Interviewer: Which surface of the target, a DUF4878 domain-containing protein from Pseudomonadota, does this nanobody cover?

Designer: A methionine-rich helical face and the neighboring strands. All structures and binding effects here come from computation, not measurement.

Interviewer: The target sequence is: MLLTVLAGCQKQEAPDALYERYYQKSASGIATLEEEAHFYSARKRADVEQKIPAMMKMMGKTRDDVARVYLDMSQTLARCKKIELAGQSVSGNVAELTYRQTDVCGSTSTSPESQKVRLVNEGGWKIDHVEISL

The starting nanobody is: EVQLVESGGGTVQPGGSLRLSCEVSGTNIRIFVMGWDRQAPGKQRELVATIINRDSTHYADSVKGRFAISRDKDKNTVYLEMNNLKPEDTAVYYCDVVYLDRRRDDFFFSWGQGTQVTVSS

Here is the predicted structure of the unmutated complex.
Amino acid sequence: MLLTVLAGCQKQEAPDALYERYYQKSASGIATLEEEAHFYSARKRADVEQKIPAMMKMMGKTRDDVARVYLDMSQTLARCKKIELAGQSVSGNVAELTYRQTDVCGSTSTSPESQKVRLVNEGGWKIDHVEISL
Amino acid sequence: EVQLVESGGGTVQPGGSLRLSCEVSGTNIRIFVMGWDRQAPGKQRELVATIINRDSTHYADSVKGRFAISRDKDKNTVYLEMNNLKPEDTAVYYCDVVYLDRRRDDFFFSWGQGTQVTVSS
């Protein structure tokens, strides 16, 4: 009873569930930058938006064309990884996840990699930062 | 983390040809876009050519039909074949790249120090 009541009061998607749903959607192909941005913290959204004008200039392309390239890169990243949750901690509005990952796209590396994911709670868990260690 | 090494610049007479090369190196990266910009004295830096992935190309109107961008199939090297060169092509040419950093799980961009191309009689 008590655990069921606590689960009912905690209806937000868990941090690992959010990250893994993002991973699945990225691998299948997110349609727009706006759709992808819903997964991101305000800080990460700003970081992505800061890069777009520079890419437009470097490529001689419109924002829509650059968005397509960015989303293709995101899809490639997701498809080229296989991840398994290895740990998590939640403290207030910050969650830190550790995943084991392997590259499944043409890399010769067979060594496991460690992925550290930071999420922040901004009306739901949002992806803030990812760092991969070897 | 990423290093870009440009080469192939120099002085040539009008109507001449040059081939620029740029070798991109770094650990744990995957290159998605490579390209060339140029900057003439007193002018803004301008796009010359880009190659997205391995074969989707784009050229500035001023160089179409004269310049060709290509990328090595097995290496992170981009080339710019410049033919029928004109005095207006005199500039510093910069190699640039958009890459995925596998450690940051994100994309970044970088550019080189440039190589001088001078077209004069």
């Amino acid at each position: 009873m008590l655990l069921t009541v606590l689960a009912g009061c905690q209806k937000q998607e868990a941090p690992d569930a959010l990250y893994e749903r993002y991973y699945q959607k990225s691998a299948s192909g997110i349609a727009t930058l706006e759709e992808e941005a819903h997964f991101y913290s305000a800080r990460k959204r700003a970081d992505v938006e800061q890069k777009i004008p520079a890419m437009m200039k470097m490529m001689g392309k419109t924002r829509d064309d650059v968005a397509r390239v960015y989303l293709d890169m995101s899809q490639t990243l997701a498809r080229c990884k296989k991840i398994e949750l290895a740990g998590q901690s939640v403290s207030g509005n910050v969650a830190e996840l550790t995943y084991r990952q392997t590259d499944v796209c043409g890399s010769t590396s067979t060594s496991p990699e460690s992925q550290k994911v930071r999420l922040v709670n901004e009306g739901g868990w949002k992806i803030d930062h990812v760092e991969i260690s070897l | 983390e990423v290093q870009l090494v440009e080469s192939g610049g120099g002085t040539v007479q009008p109507g001449g040809s040059l081939r620029l090369s740029c070798e991109v190196s770094g650990t744990n990266i995957r290159i998605f876009v490579m390209g060339w910009d140029r900057q003439a004295p007193g002018k803004q830096r301008e796009l010359v050519a880009t190659i997205i992935n391995r074969d989707s190309t784009h050229y500035a109107d001023s160089v179409k039909g004269r310049f060709a961008i290509s990328r090595d199939k097995d290496k992170n090297t981009v080339y710019l074949e410049m033919n029928n060169l004109k005095p207006e092509d005199t500039a510093v040419y910069y190699c640039d790249v958009v890459y995925l950093d596998r450690r940051r799980d994100d994309f970044f961009f970088s550019w080189g120090q440039g190589t001088q191309v001078t077209v004069s009689s």

Numbering is sequential along each chain, not by an antibody scheme. Edited residues are the binder's, and the partners they touch are the target's. What about V33->I + R103->W?

Designer: V33 in CDR1 rests against M59, and R103 in CDR3 hydrogen-bonds to I132, backbone to backbone. The pair is predicted to weaken binding sharply. No reliable pose emerges, so the cause is unclear.

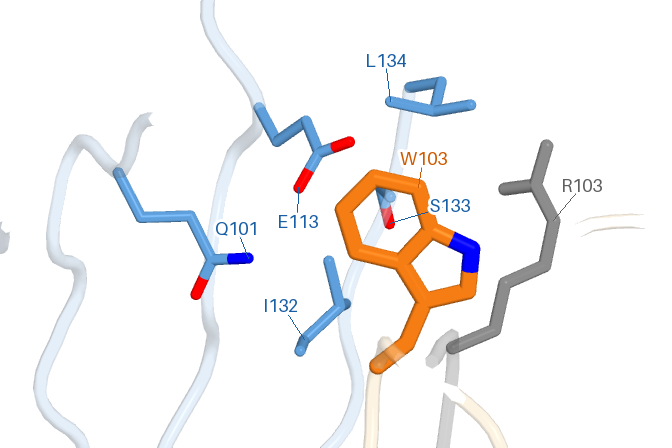
R103->W overlaid on the earlier pose near target E113 and I132, with the old side chain gray, the new orange and the target blue. In every panel, a dashed line is a polar contact in that particular model; some don't hold up in repeat predictions, and the text doesn't count them.

Interviewer: And N53->G + H58->D in CDR2?

Designer: N53 has no stable partner, while H58 leans on K61. Predicted affinity is essentially unchanged. D58 forms a salt bridge with K61, but lost binder contacts with target M73 and T76 may offset it. The starting sequence remains the working design.

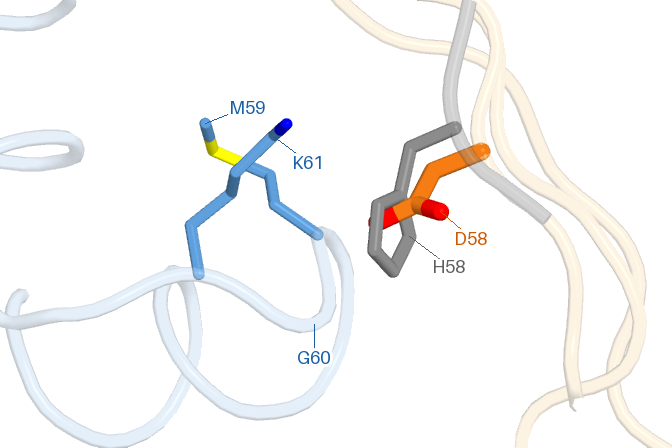
H58->D beside target M59, G60 and K61.

Interviewer: What does L100->Y + R102->K do in CDR3?

Designer: L100 touches L77, and R102 pairs with acidic D103 and E113. This is predicted to strengthen binding and becomes the working design. Y100 keeps L77 and adds a hydrogen bond to K81, while K102 keeps E113 and lies against I132 and L134. Each combines polar and nonpolar contacts, so either could be responsible.

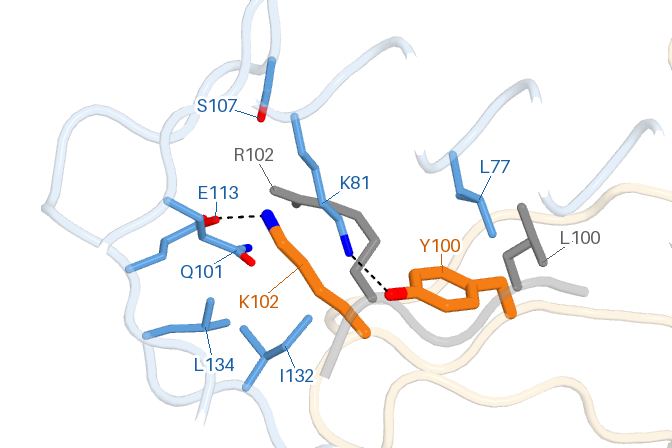
L100->Y + R102->K among target L77, K81, E113, I132 and L134.

Interviewer: How about I52->L + F107->L + F109->I?

Designer: I52 touches K61 and V69. F107 sits against Y70, M73 and L77, and F109 against K51, A54 and M55. Predicted affinity falls steeply. L52 only grazes M59, L107 exchanges L77 for M55, and I109 loses K51. Removing two rings probably leaves the helices less snugly covered.

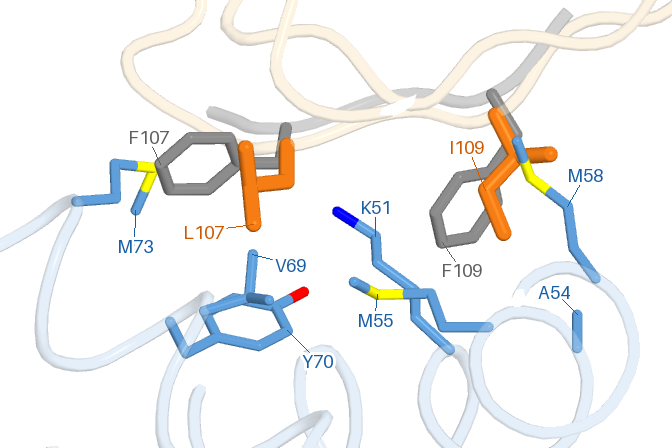
F107->L + F109->I near target K51, A54, M55, Y70 and M73.

Interviewer: Suppose we take Y100->S + F109->R?

Designer: Y100 holds L77 and K81, and F109 covers K51, A54 and M55. By the model, this design is far less likely to bind, and its pose is uncertain. Serine may be too short, and arginine would bring positive charge near target K51.

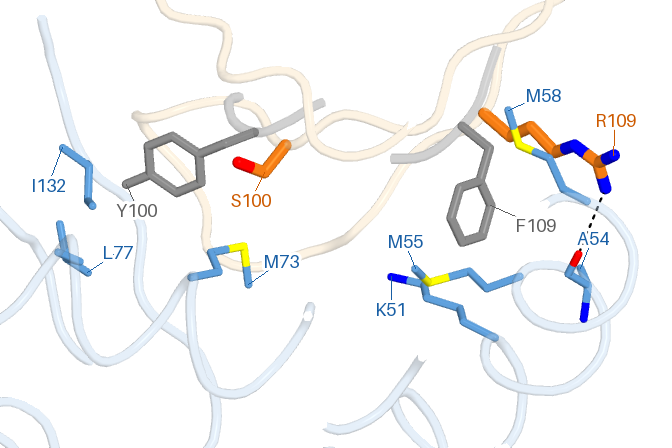
Y100->S + F109->R with target K51, A54, M55 and L77.

Interviewer: What of V33->I + R104->I + D106->G?

Designer: V33 meets M59, R104 brushes V130, and D106 forms a salt bridge with K51, close to the like charge of D47. The set is computed to be strongly unfavorable. I33 shifts to M73, I104 stays marginal, and G106 has no lasting contact. Losing the polar partner for target K51, and loosening the loop with glycine, may explain it.

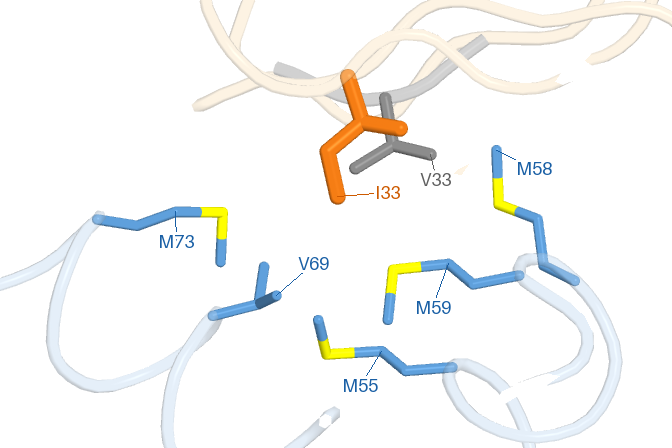
V33->I near target M55, M58, M59 and M73.

Interviewer: And F32->Y + D96->S + V97->L?

Designer: F32 lies on M73 and L77, D96 touches M58, and V97 only skims it. These edits are expected to hurt considerably. Y32 loses L77, and S96 and L97 hardly reach M58. Binder Y100 and F107 also give up contacts, suggesting a disturbed fit around target L77.

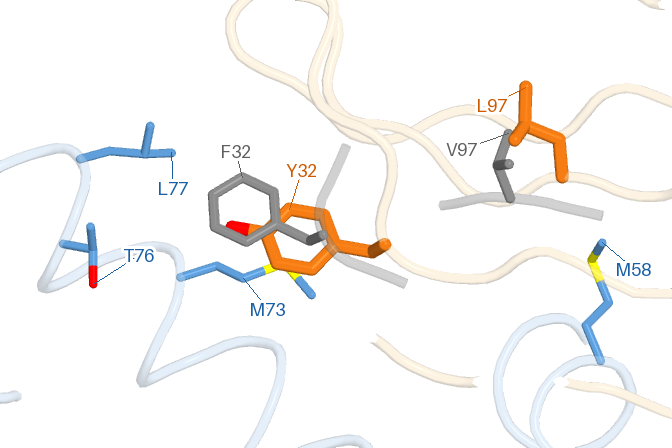
F32->Y + V97->L near target M58, M73, T76 and L77.

Interviewer: Where does D96->R + R103->Y lead?

Designer: D96 rests on M58, while R103 bonds to the I132 backbone and touches L134. Predicted affinity falls. Yet R96 adds a hydrogen bond to the M58 backbone, and Y103 adds one to E113. Binder N28 and K102 lose target L134, but the contacts don't clearly explain the drop.

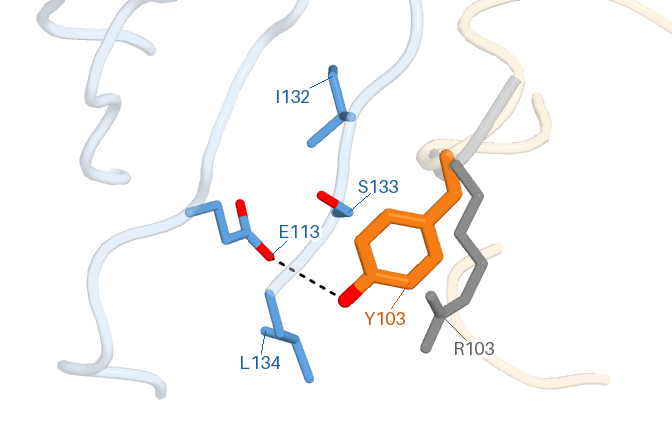
R103->Y beside target E113, I132, S133 and L134.

Interviewer: What happens with V33->I + S56->T + H58->D?

Designer: V33 touches M59, S56 has no regular partner, and H58 now lies by G60. The combination is computed to be favorable and becomes the working design. I33 reaches M73, D58 pairs with K61, and T56 stays free. Binder V98 also regains target M73, so fuller packing there may contribute. Evidently V33->I is tolerated, despite its earlier appearances.

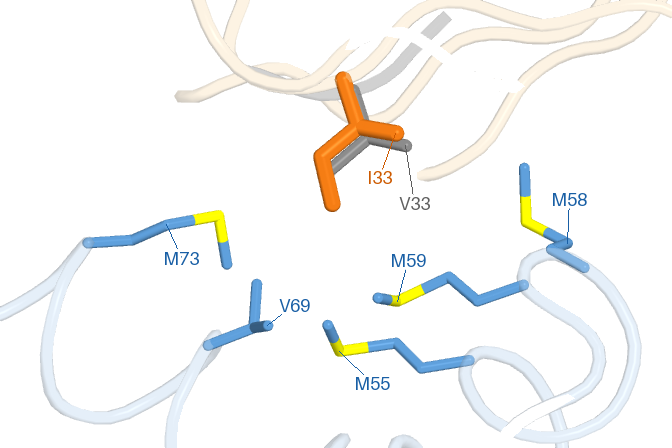
V33->I among target M55, M59, V69 and M73.

Interviewer: How does F32->A + F107->I fare?

Designer: Both rings touch M73 and L77, with F32 also on T76 and F107 on Y70. Binding is predicted to weaken greatly, and no dependable pose remains. The smaller side chains probably leave this hydrophobic patch underfilled.

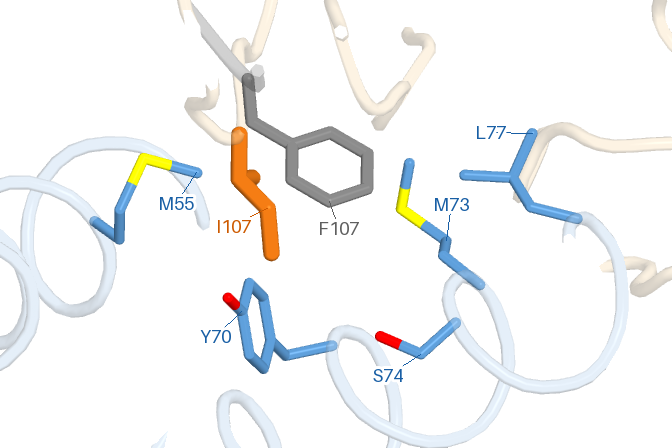
F107->I near target Y70, M73 and L77.

Interviewer: And I52->L + V97->Y + Y100->A?

Designer: I52 grazes M59 and V69, V97 grazes M58, and Y100 engages L77 and K81. The model makes binding much less likely and finds no convincing placement. Alanine cannot supply tyrosine's ring or hydroxyl, a plausible cost, though the other edits may share the blame.

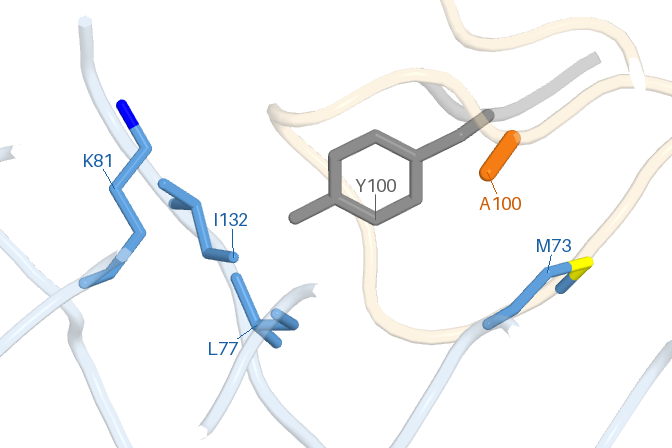
Y100->A near target M73, L77 and K81.

Interviewer: What about D58->N + R104->T + F109->I?

Designer: D58 pairs with K61, R104 skims V130, and F109 covers K51, A54 and M55. Predicted affinity holds about level, so the working design stays. N58 bonds to the M59 backbone, T104 remains peripheral, and I109 keeps only A54. Renewed contacts from binder T50 to target M58 and M59 may compensate.

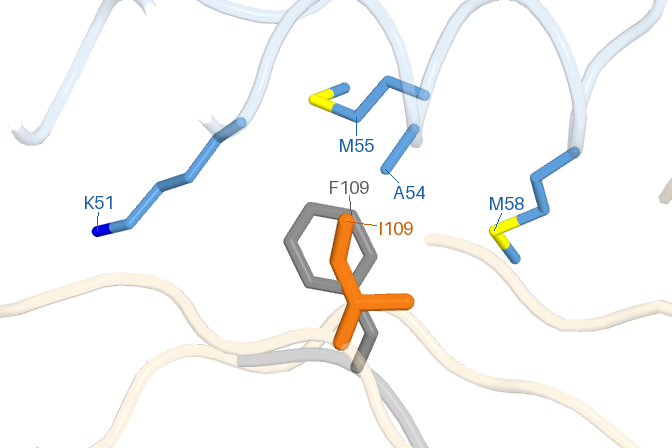
F109->I beside target K51, A54 and M55.

Interviewer: Then R30->N + D58->R + F107->Y?

Designer: R30 brushes T76, L77 and C80, D58 pairs with K61, and F107 contacts Y70, M73 and L77. This is expected to hurt badly. N30 loses touch, R58 lies on M59 and G60 without the salt bridge, and Y107 keeps only M73 of its three packing partners. Its hydroxyl may suit that nonpolar site poorly.

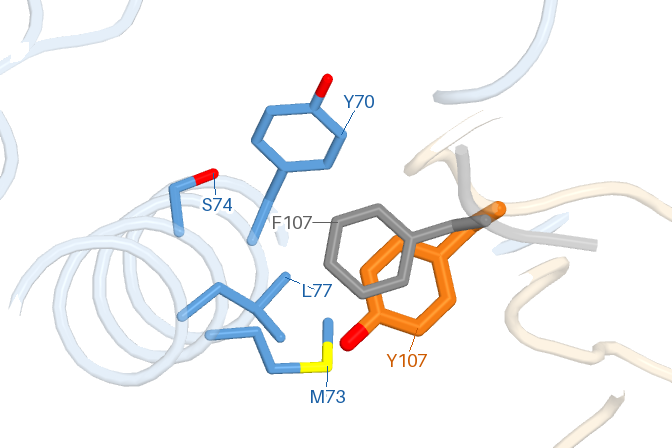
F107->Y near target Y70, M73, S74 and L77.

Interviewer: How about F32->V + D96->M + F107->W?

Designer: F32 and F107 share M73 and L77, and D96 meets M58. Predicted affinity falls a long way. V32 scarcely reaches M73, M96 keeps M58, and W107 gains K51 and M55 but loses L77. Binder K102 also loses its salt bridge to target E113. A bigger ring apparently cannot make up for the other changes.

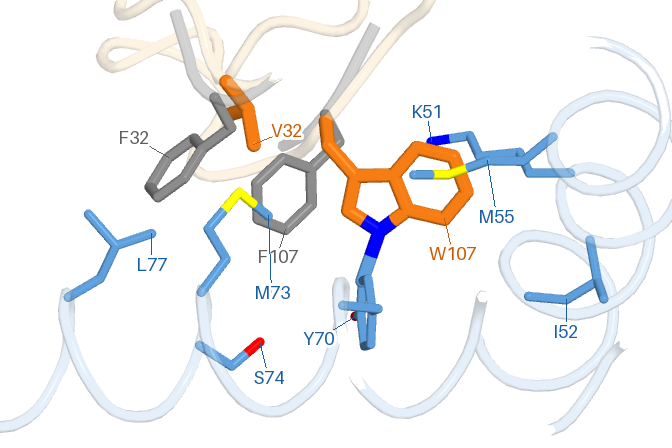
F32->V + F107->W among target K51, M55, Y70, M73 and L77.

Interviewer: And N28->G + R104->T + F109->V?

Designer: N28 touches L134, R104 brushes V130, and F109 spans K51, A54 and M55. The edits are computed to be unfavorable. T104 stays marginal, V109 keeps only A54, and both G28 and binder R103 lose target L134. Since the design with T104 and I109 holds level, the lost L134 contacts or the smaller valine are likelier causes.

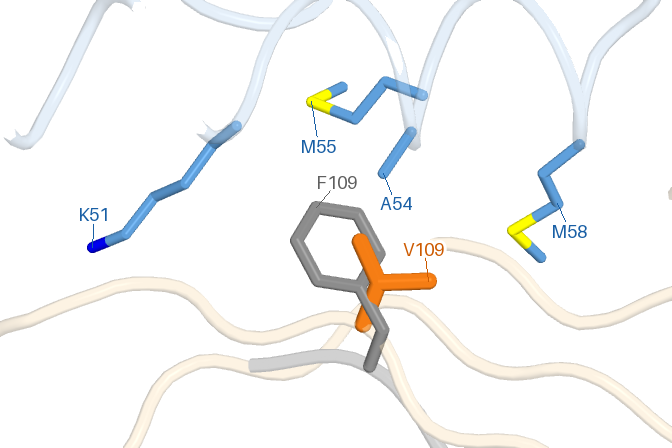
F109->V near target K51, A54 and M55.

Interviewer: What does F32->Y + D106->V give?

Designer: F32 covers M73, T76 and L77, while D106 sits between K51 and D47. The pair is predicted to weaken binding severely, with no trustworthy pose. It may be doubly mismatched, putting a hydroxyl by a largely nonpolar patch and a nonpolar group between charges.

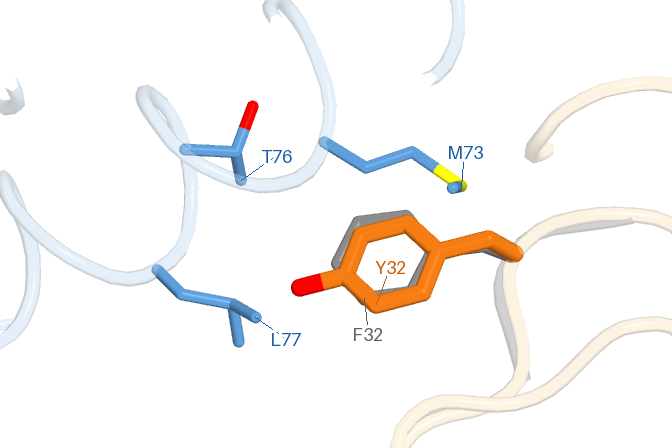
F32->Y overlaid on the earlier pose near target M73, T76 and L77.

Interviewer: And D101->E + D106->N + F109->I?

Designer: D101 has no consistent partner, D106 attracts K51 but lies near acidic D47, and F109 covers K51, A54 and M55. Predicted affinity rises, and this becomes the working design. E101 stays free, I109 touches A54, and N106 hydrogen-bonds to both D47 and K51. The neutral amide plausibly removes repulsion while keeping a polar link, though it is never tested alone.

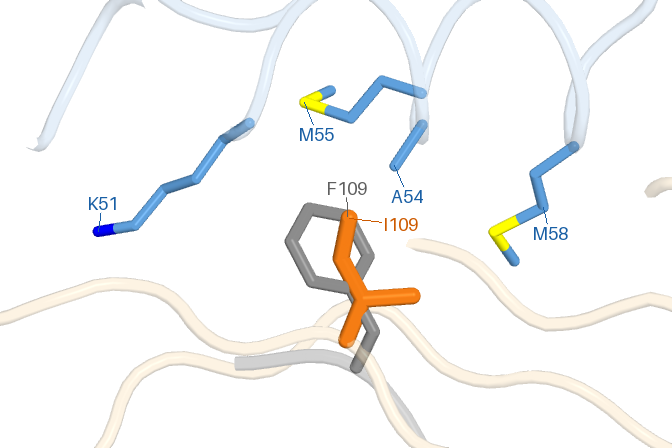
F109->I among target K51, A54, M55 and M58.

Interviewer: Which design is best overall?

Designer: That last one, predicted to bind far better than the start, with a confidently modelled interface. It carries V33->I + S56->T + H58->D + L100->Y + D101->E + R102->K + D106->N + F109->I.

Its sequence is: EVQLVESGGGTVQPGGSLRLSCEVSGTNIRIFIMGWDRQAPGKQRELVATIINRDTTDYADSVKGRFAISRDKDKNTVYLEMNNLKPEDTAVYYCDVVYYEKRRDNFFISWGQGTQVTVSS

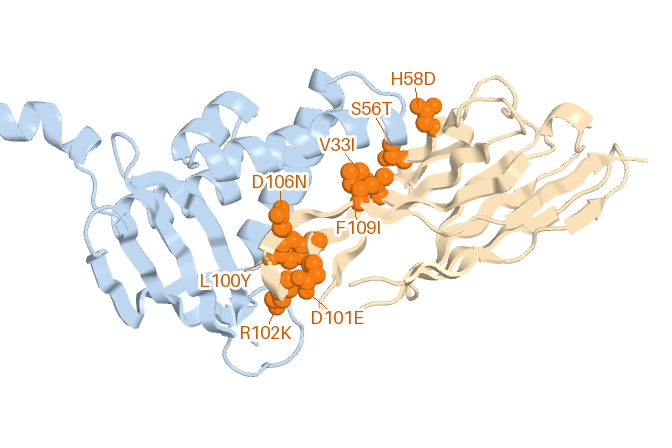
The final complex, with the target pale blue, the binder pale orange and side chains that differ from the start as orange spheres.

Interviewer: So what does this target want from a binder?

Designer: The predictions favor a hydrophobic center, with binder F32, I33, V98 and F107 covering target M73 and its neighbors, and Y100 bridging target L77 and K81. Around it they favor matched polar groups: binder N106 for target D47 and K51, K102 for E113, D105 for K81, and D58 for K61, though a design with N58 does about as well. Binder R103 supplies a backbone bond to target I132, and position 109 accepts phenylalanine or isoleucine.

Because edits come in groups, the cautions are inferences. The predictions argue against replacing binder F32 or F107, even with other aromatics, shrinking Y100, or stripping the polar side chain from position 106.